User: The target is the head-to-tail stopper from Omegavirus.

Target sequence: MSATTKTADKLTIGDVVLHYGMRLVIDQPIAVRDGKTAGAVYSTRARIANWDELVAEAGDDVASRVGNSVAAFVVNSARAAMHRGQDAEPRWTVQGNHRATYRIEA

Starting minibinder: MSEDELEELYRLASDAEKKDSDRKKIKKVIKLAEKVLREELGDDADQDVELIRYEAEKDPKKGFRMIRNIIKEEFMS

Nothing here is measured in a lab: structures and outcomes both come from a model's predictions of the interface.

What does E3L/E39Y do in the first trial?

Reply: Predicted affinity decreases. Two binder glutamates, in a loop and helix 2, give way to more hydrophobic residues. Neither design is placed reliably on the target, so contacts cannot explain the drop.

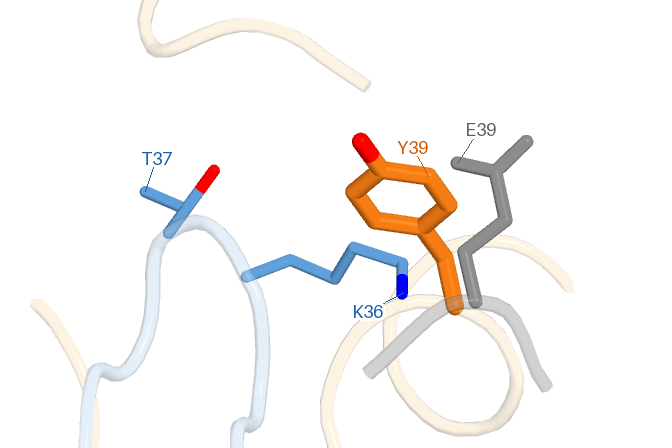
E39Y near target Lys36 and Thr37, with the old side chain gray, the new one orange and target residues blue. These views use one predicted model apiece and draw its polar contacts as dashes; the discussion ignores those that don't recur across predictions.

User: What about E50D/Y54F?

Reply: Predicted binding is essentially unchanged. Shortening an acid and removing a ring's hydroxyl, both in helix 3, leaves the placement uncertain.

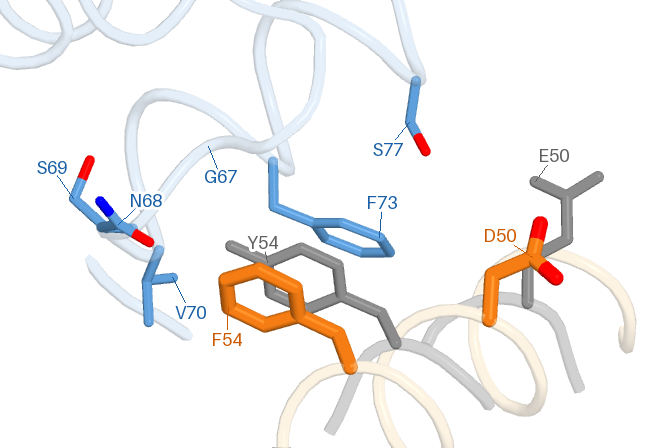
E50D/Y54F with target Asn68, Ser69 and Phe73.

User: And Q47Y?

Reply: It ranks lower. A bulky ring replaces a flexible amide in helix 3, with no dependable contacts to interpret.

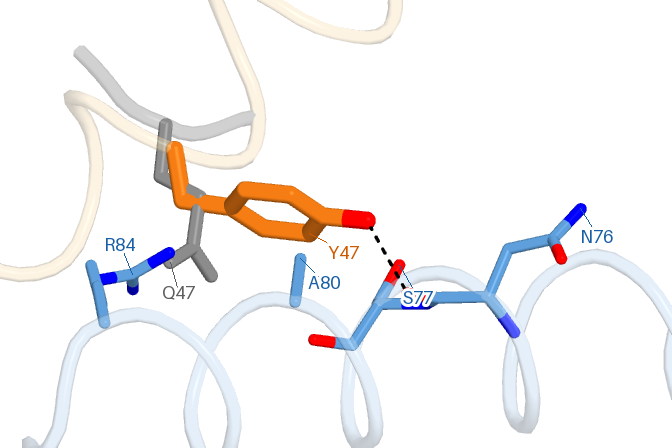
Q47Y near target Asn76, Ala80 and Arg84, with the old binder overlaid on the new pose.

User: How does E40G/D48A fare?

Reply: The pair is predicted to impair binding. It removes carboxylates from helices 2 and 3, and glycine can loosen a helix, but neither mutation can be blamed individually.

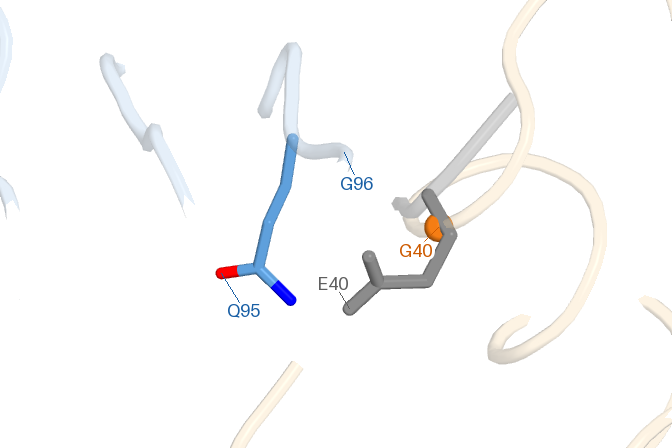
E40G near target Gln95 and Gly96, with the old binder overlaid on the new pose.

User: What happens with F75Y?

Reply: Predicted binding is reduced. This helix 4 ring gains only a hydroxyl, and the modelled complex is too uncertain to show why that matters.

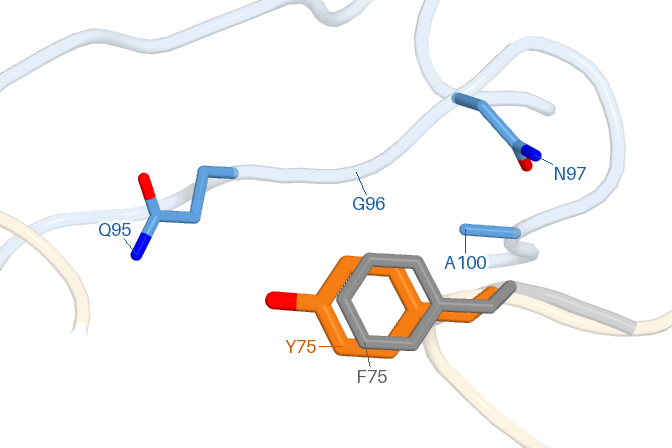
F75Y near target Gln95 and Asn97, with the old binder superimposed on the new pose.

User: And E40V?

Reply: Predicted affinity decreases. Valine lacks glutamate's reach and side-chain hydrogen bonding, though without a reliable pose the cause stays open.

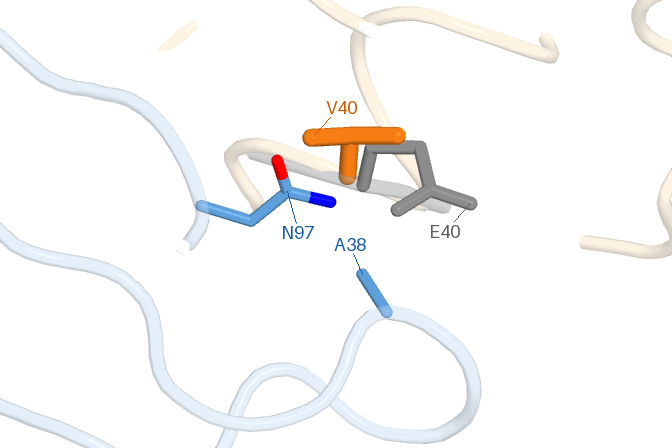
E40V near target Ala38 and Asn97, with the old binder superimposed on the new pose.

User: What does E40D/E74A do?

Reply: It ranks lower. Binder position 40 keeps its charge on a shorter side chain, while helix 4 loses an acid. The placement remains unresolved.

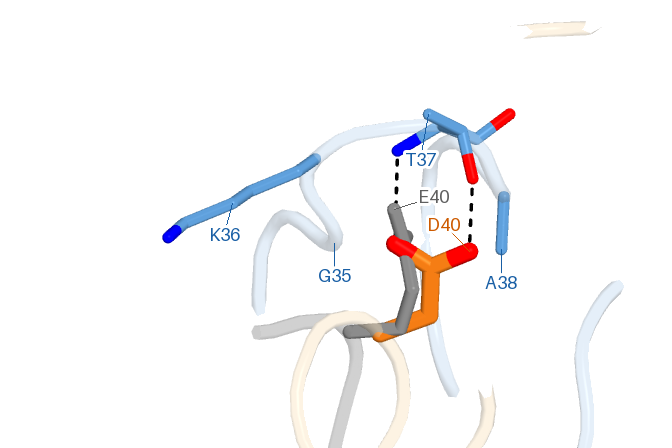
E40D with target Lys36, Thr37 and Ala38.

User: How about L51I?

Reply: Predicted binding stays about the same. This helix 3 side chain remains hydrophobic with different branching, and no clear pose emerges.

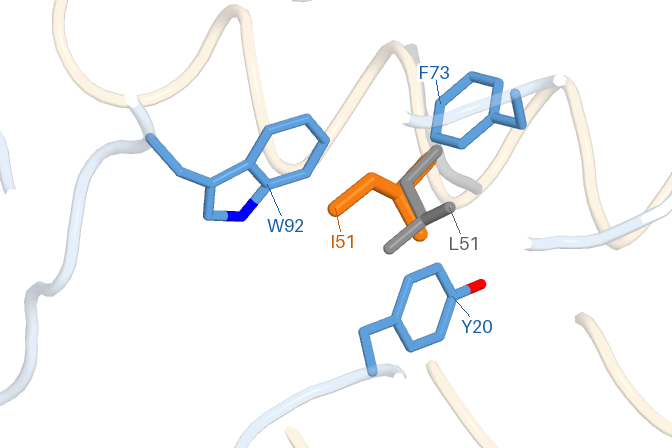
L51I with target Tyr20, Phe73 and Trp92.

User: And E73Y?

Reply: It ranks about level. Trading an acid for an aromatic ring in helix 4 does not settle the placement, and the starting design is still the current lead.

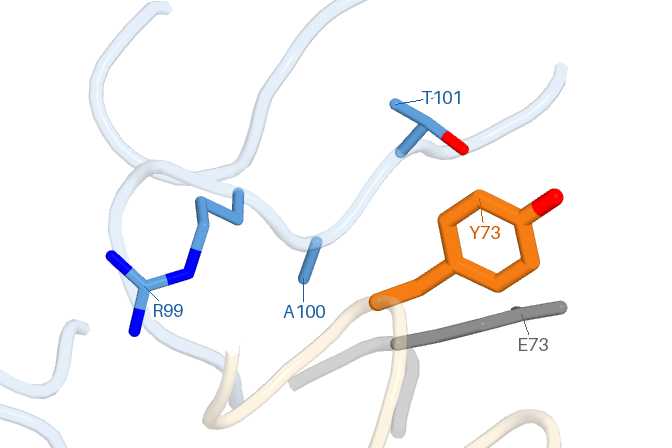
E73Y with target Arg99, Ala100 and Thr101.

User: What does D4N do?

Reply: Predicted affinity increases greatly, making this the current lead. The binder now has a well-defined pose, yet its Asn4, in a loop near the N-terminus, makes no consistent target contact. Removing a negative charge may act indirectly, but the contacts do not explain the gain.

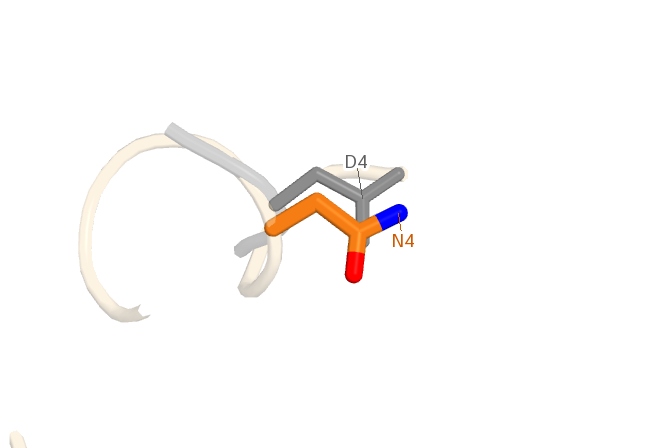
D4N with the old binder overlaid on the new pose and no target residue close enough to draw.

User: With D4N carried forward, what about E40N/M76L?

Reply: Predicted binding is sharply reduced, and the pose becomes unreliable. In the current lead, binder Glu40 lies against target Lys36 and Thr37, hydrogen bonding to Thr37 and to the backbone of Lys36, Thr37 and Ala38. Its own backbone bonds to target Arg33. Binder Met76, in helix 4, only grazes target Arg99.

The target loop plausibly needs glutamate's length and charge together. That fits the lower ranks with glycine, valine and aspartate, although this trial cannot exclude an effect of M76L.

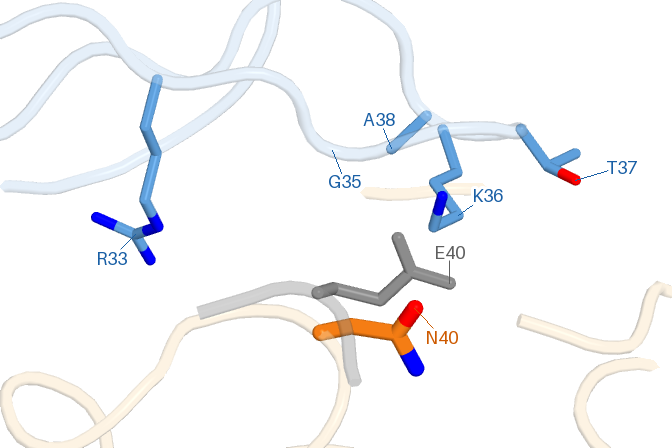
E40N with target Arg33, Lys36, Thr37 and Ala38.

User: How does E73D fare?

Reply: Predicted affinity hardly moves, so the mutation is not kept. Binder Glu73 hydrogen bonds to target Tyr20, whereas the shorter aspartate only brushes His19, Tyr20, Ala100 and Thr101. Elsewhere, binder Lys58 gains contact with target Asn68. The hydrogen bond may be dispensable, or its loss may be offset.

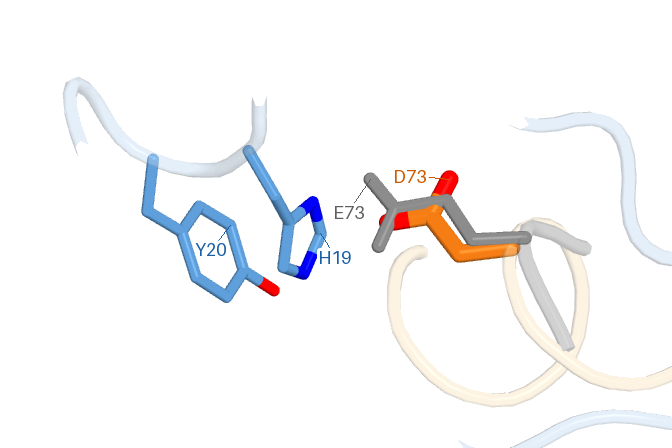
E73D with target His19 and Tyr20.

User: What about D44G?

Reply: It is predicted to impair binding severely. Binder Asp44, in helix 3, hydrogen bonds to target Ser43 through its side chain and to Gln95 through its backbone. With glycine, the pose is no longer dependable, perhaps because the carboxylate is gone and the backbone is more flexible.

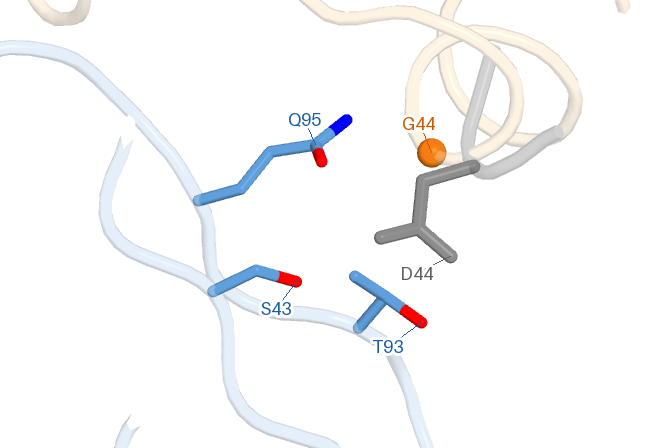
D44G with target Ser43, Thr93 and Gln95.

User: And I70L?

Reply: It ranks far lower. Binder Ile70, in helix 4, has only glancing contact with target Tyr20, yet leucine leaves the placement uncertain. So little contact does not explain the loss; isoleucine's shape might instead support the binder's own packing.

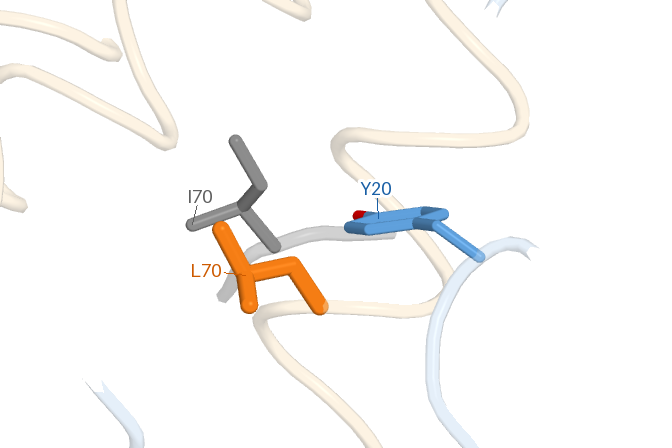
I70L with target Tyr20.

User: What happens with E55L/K58D?

Reply: Predicted binding is improved, and both helix 3 mutations join D4N in the current lead. Binder Glu55 scarcely reaches target Val70, while Leu55 rests against Asn68 and Ser69. Binder Lys58 contacts target Val66, while Asp58 sits against Gly67 and Asn68 and hydrogen bonds to the Asn68 backbone.

Binder Tyr54 and Lys62 also gain hydrogen bonds with target Asn68, and Tyr54 now lies against it. In exchange, binder Leu51 loses its packing against target Tyr20, and binder Ser77 loses a backbone-to-backbone bond with target Arg99. A nonpolar surface beside a short hydrogen bond acceptor seems to suit the loop around Asn68, but neither mutation can take the credit alone.

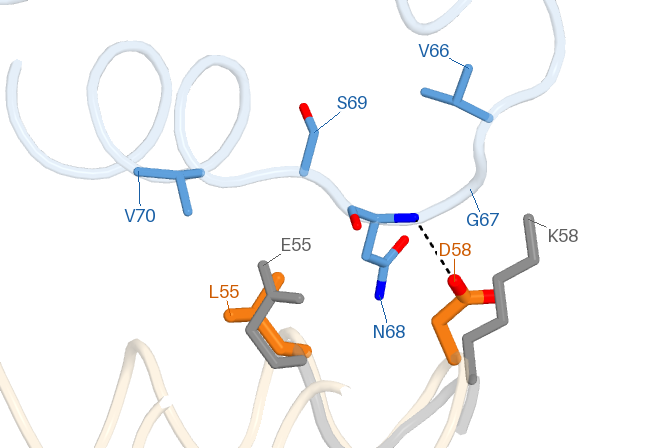
E55L/K58D with target Val66, Gly67, Asn68, Ser69 and Val70.

User: How about E39D?

Reply: Predicted binding is virtually unchanged, and the current lead keeps Glu39. Either acid nestles against target Lys36, forming a salt bridge and a backbone-to-backbone hydrogen bond. Lysine's flexibility probably accommodates both lengths.

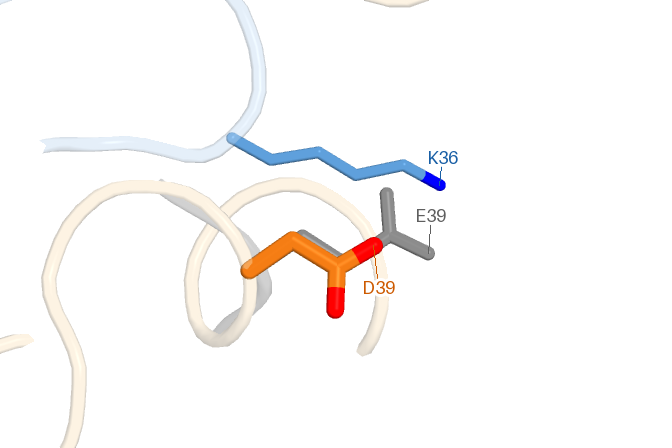
E39D with target Lys36.

User: And L6E?

Reply: Predicted affinity decreases steeply. Binder Leu6, in helix 1, lightly touches target Thr37 and Ala38, while glutamate hydrogen bonds to Thr37. Binder Glu74 gains contact with target Gly96, and the backbone of binder Phe75 bonds to target Asn97, but binder Glu73 loses its packing against target Tyr20.

These changes do not readily explain so large a drop. A charge at position 6 may disturb hydrophobic packing within the binder, so an added hydrogen bond need not be a net gain.

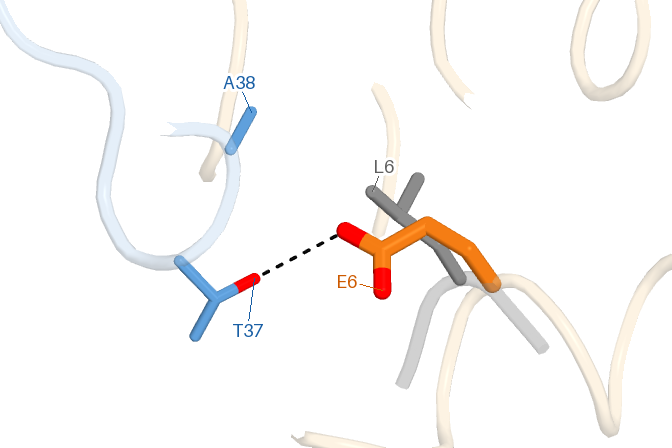
L6E with target Thr37 and Ala38.

User: Which design ranks highest overall, and what does this target want from a binder?

Reply: The D4N/E55L/K58D design ranks highest, far above the start, with a confidently predicted interface.

Final sequence: MSENELEELYRLASDAEKKDSDRKKIKKVIKLAEKVLREELGDDADQDVELIRYLAEDDPKKGFRMIRNIIKEEFMS

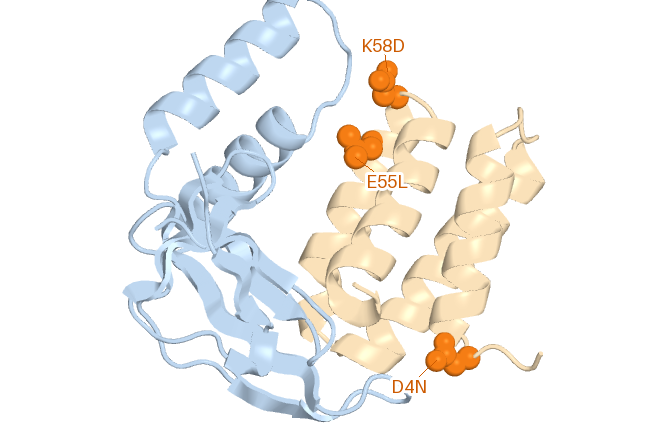
The whole final complex, with the target pale blue, the binder pale orange and the D4N/E55L/K58D side chains as orange spheres.

The predictions favor acidic binder residues around the target's Lys36 loop. Glu5 and an acid of either length at 39 supply salt bridges, while glutamate at 40 reaches the loop's backbone.

Along helix 3, they favor polar side chains facing the target's strands: binder Asp44 bonds to Ser43, Gln47 to Arg45 and Thr93, and Asp48 to Gln95. Further along, binder Glu50, hydrophobic Leu51 and aromatic Tyr54 cover target Phe73. Binder Leu55 and Asp58, favored as a pair, join Lys62 around target Asn68.

In helix 4, binder Met66 and Glu73 meet target Tyr20, though position 73 tolerates change. Binder Glu74 and Phe75 engage target Asn97, with phenylalanine preferred over tyrosine in the starting design.

The predictions also favor neutral Asn4, hydrophobic Leu6 and beta-branched Ile70 in the binder, despite little or no target contact. They argue against an acid at 4 or 6, replacing Glu40, glycine at 44, tyrosine at 47 or 75, and leucine at 70.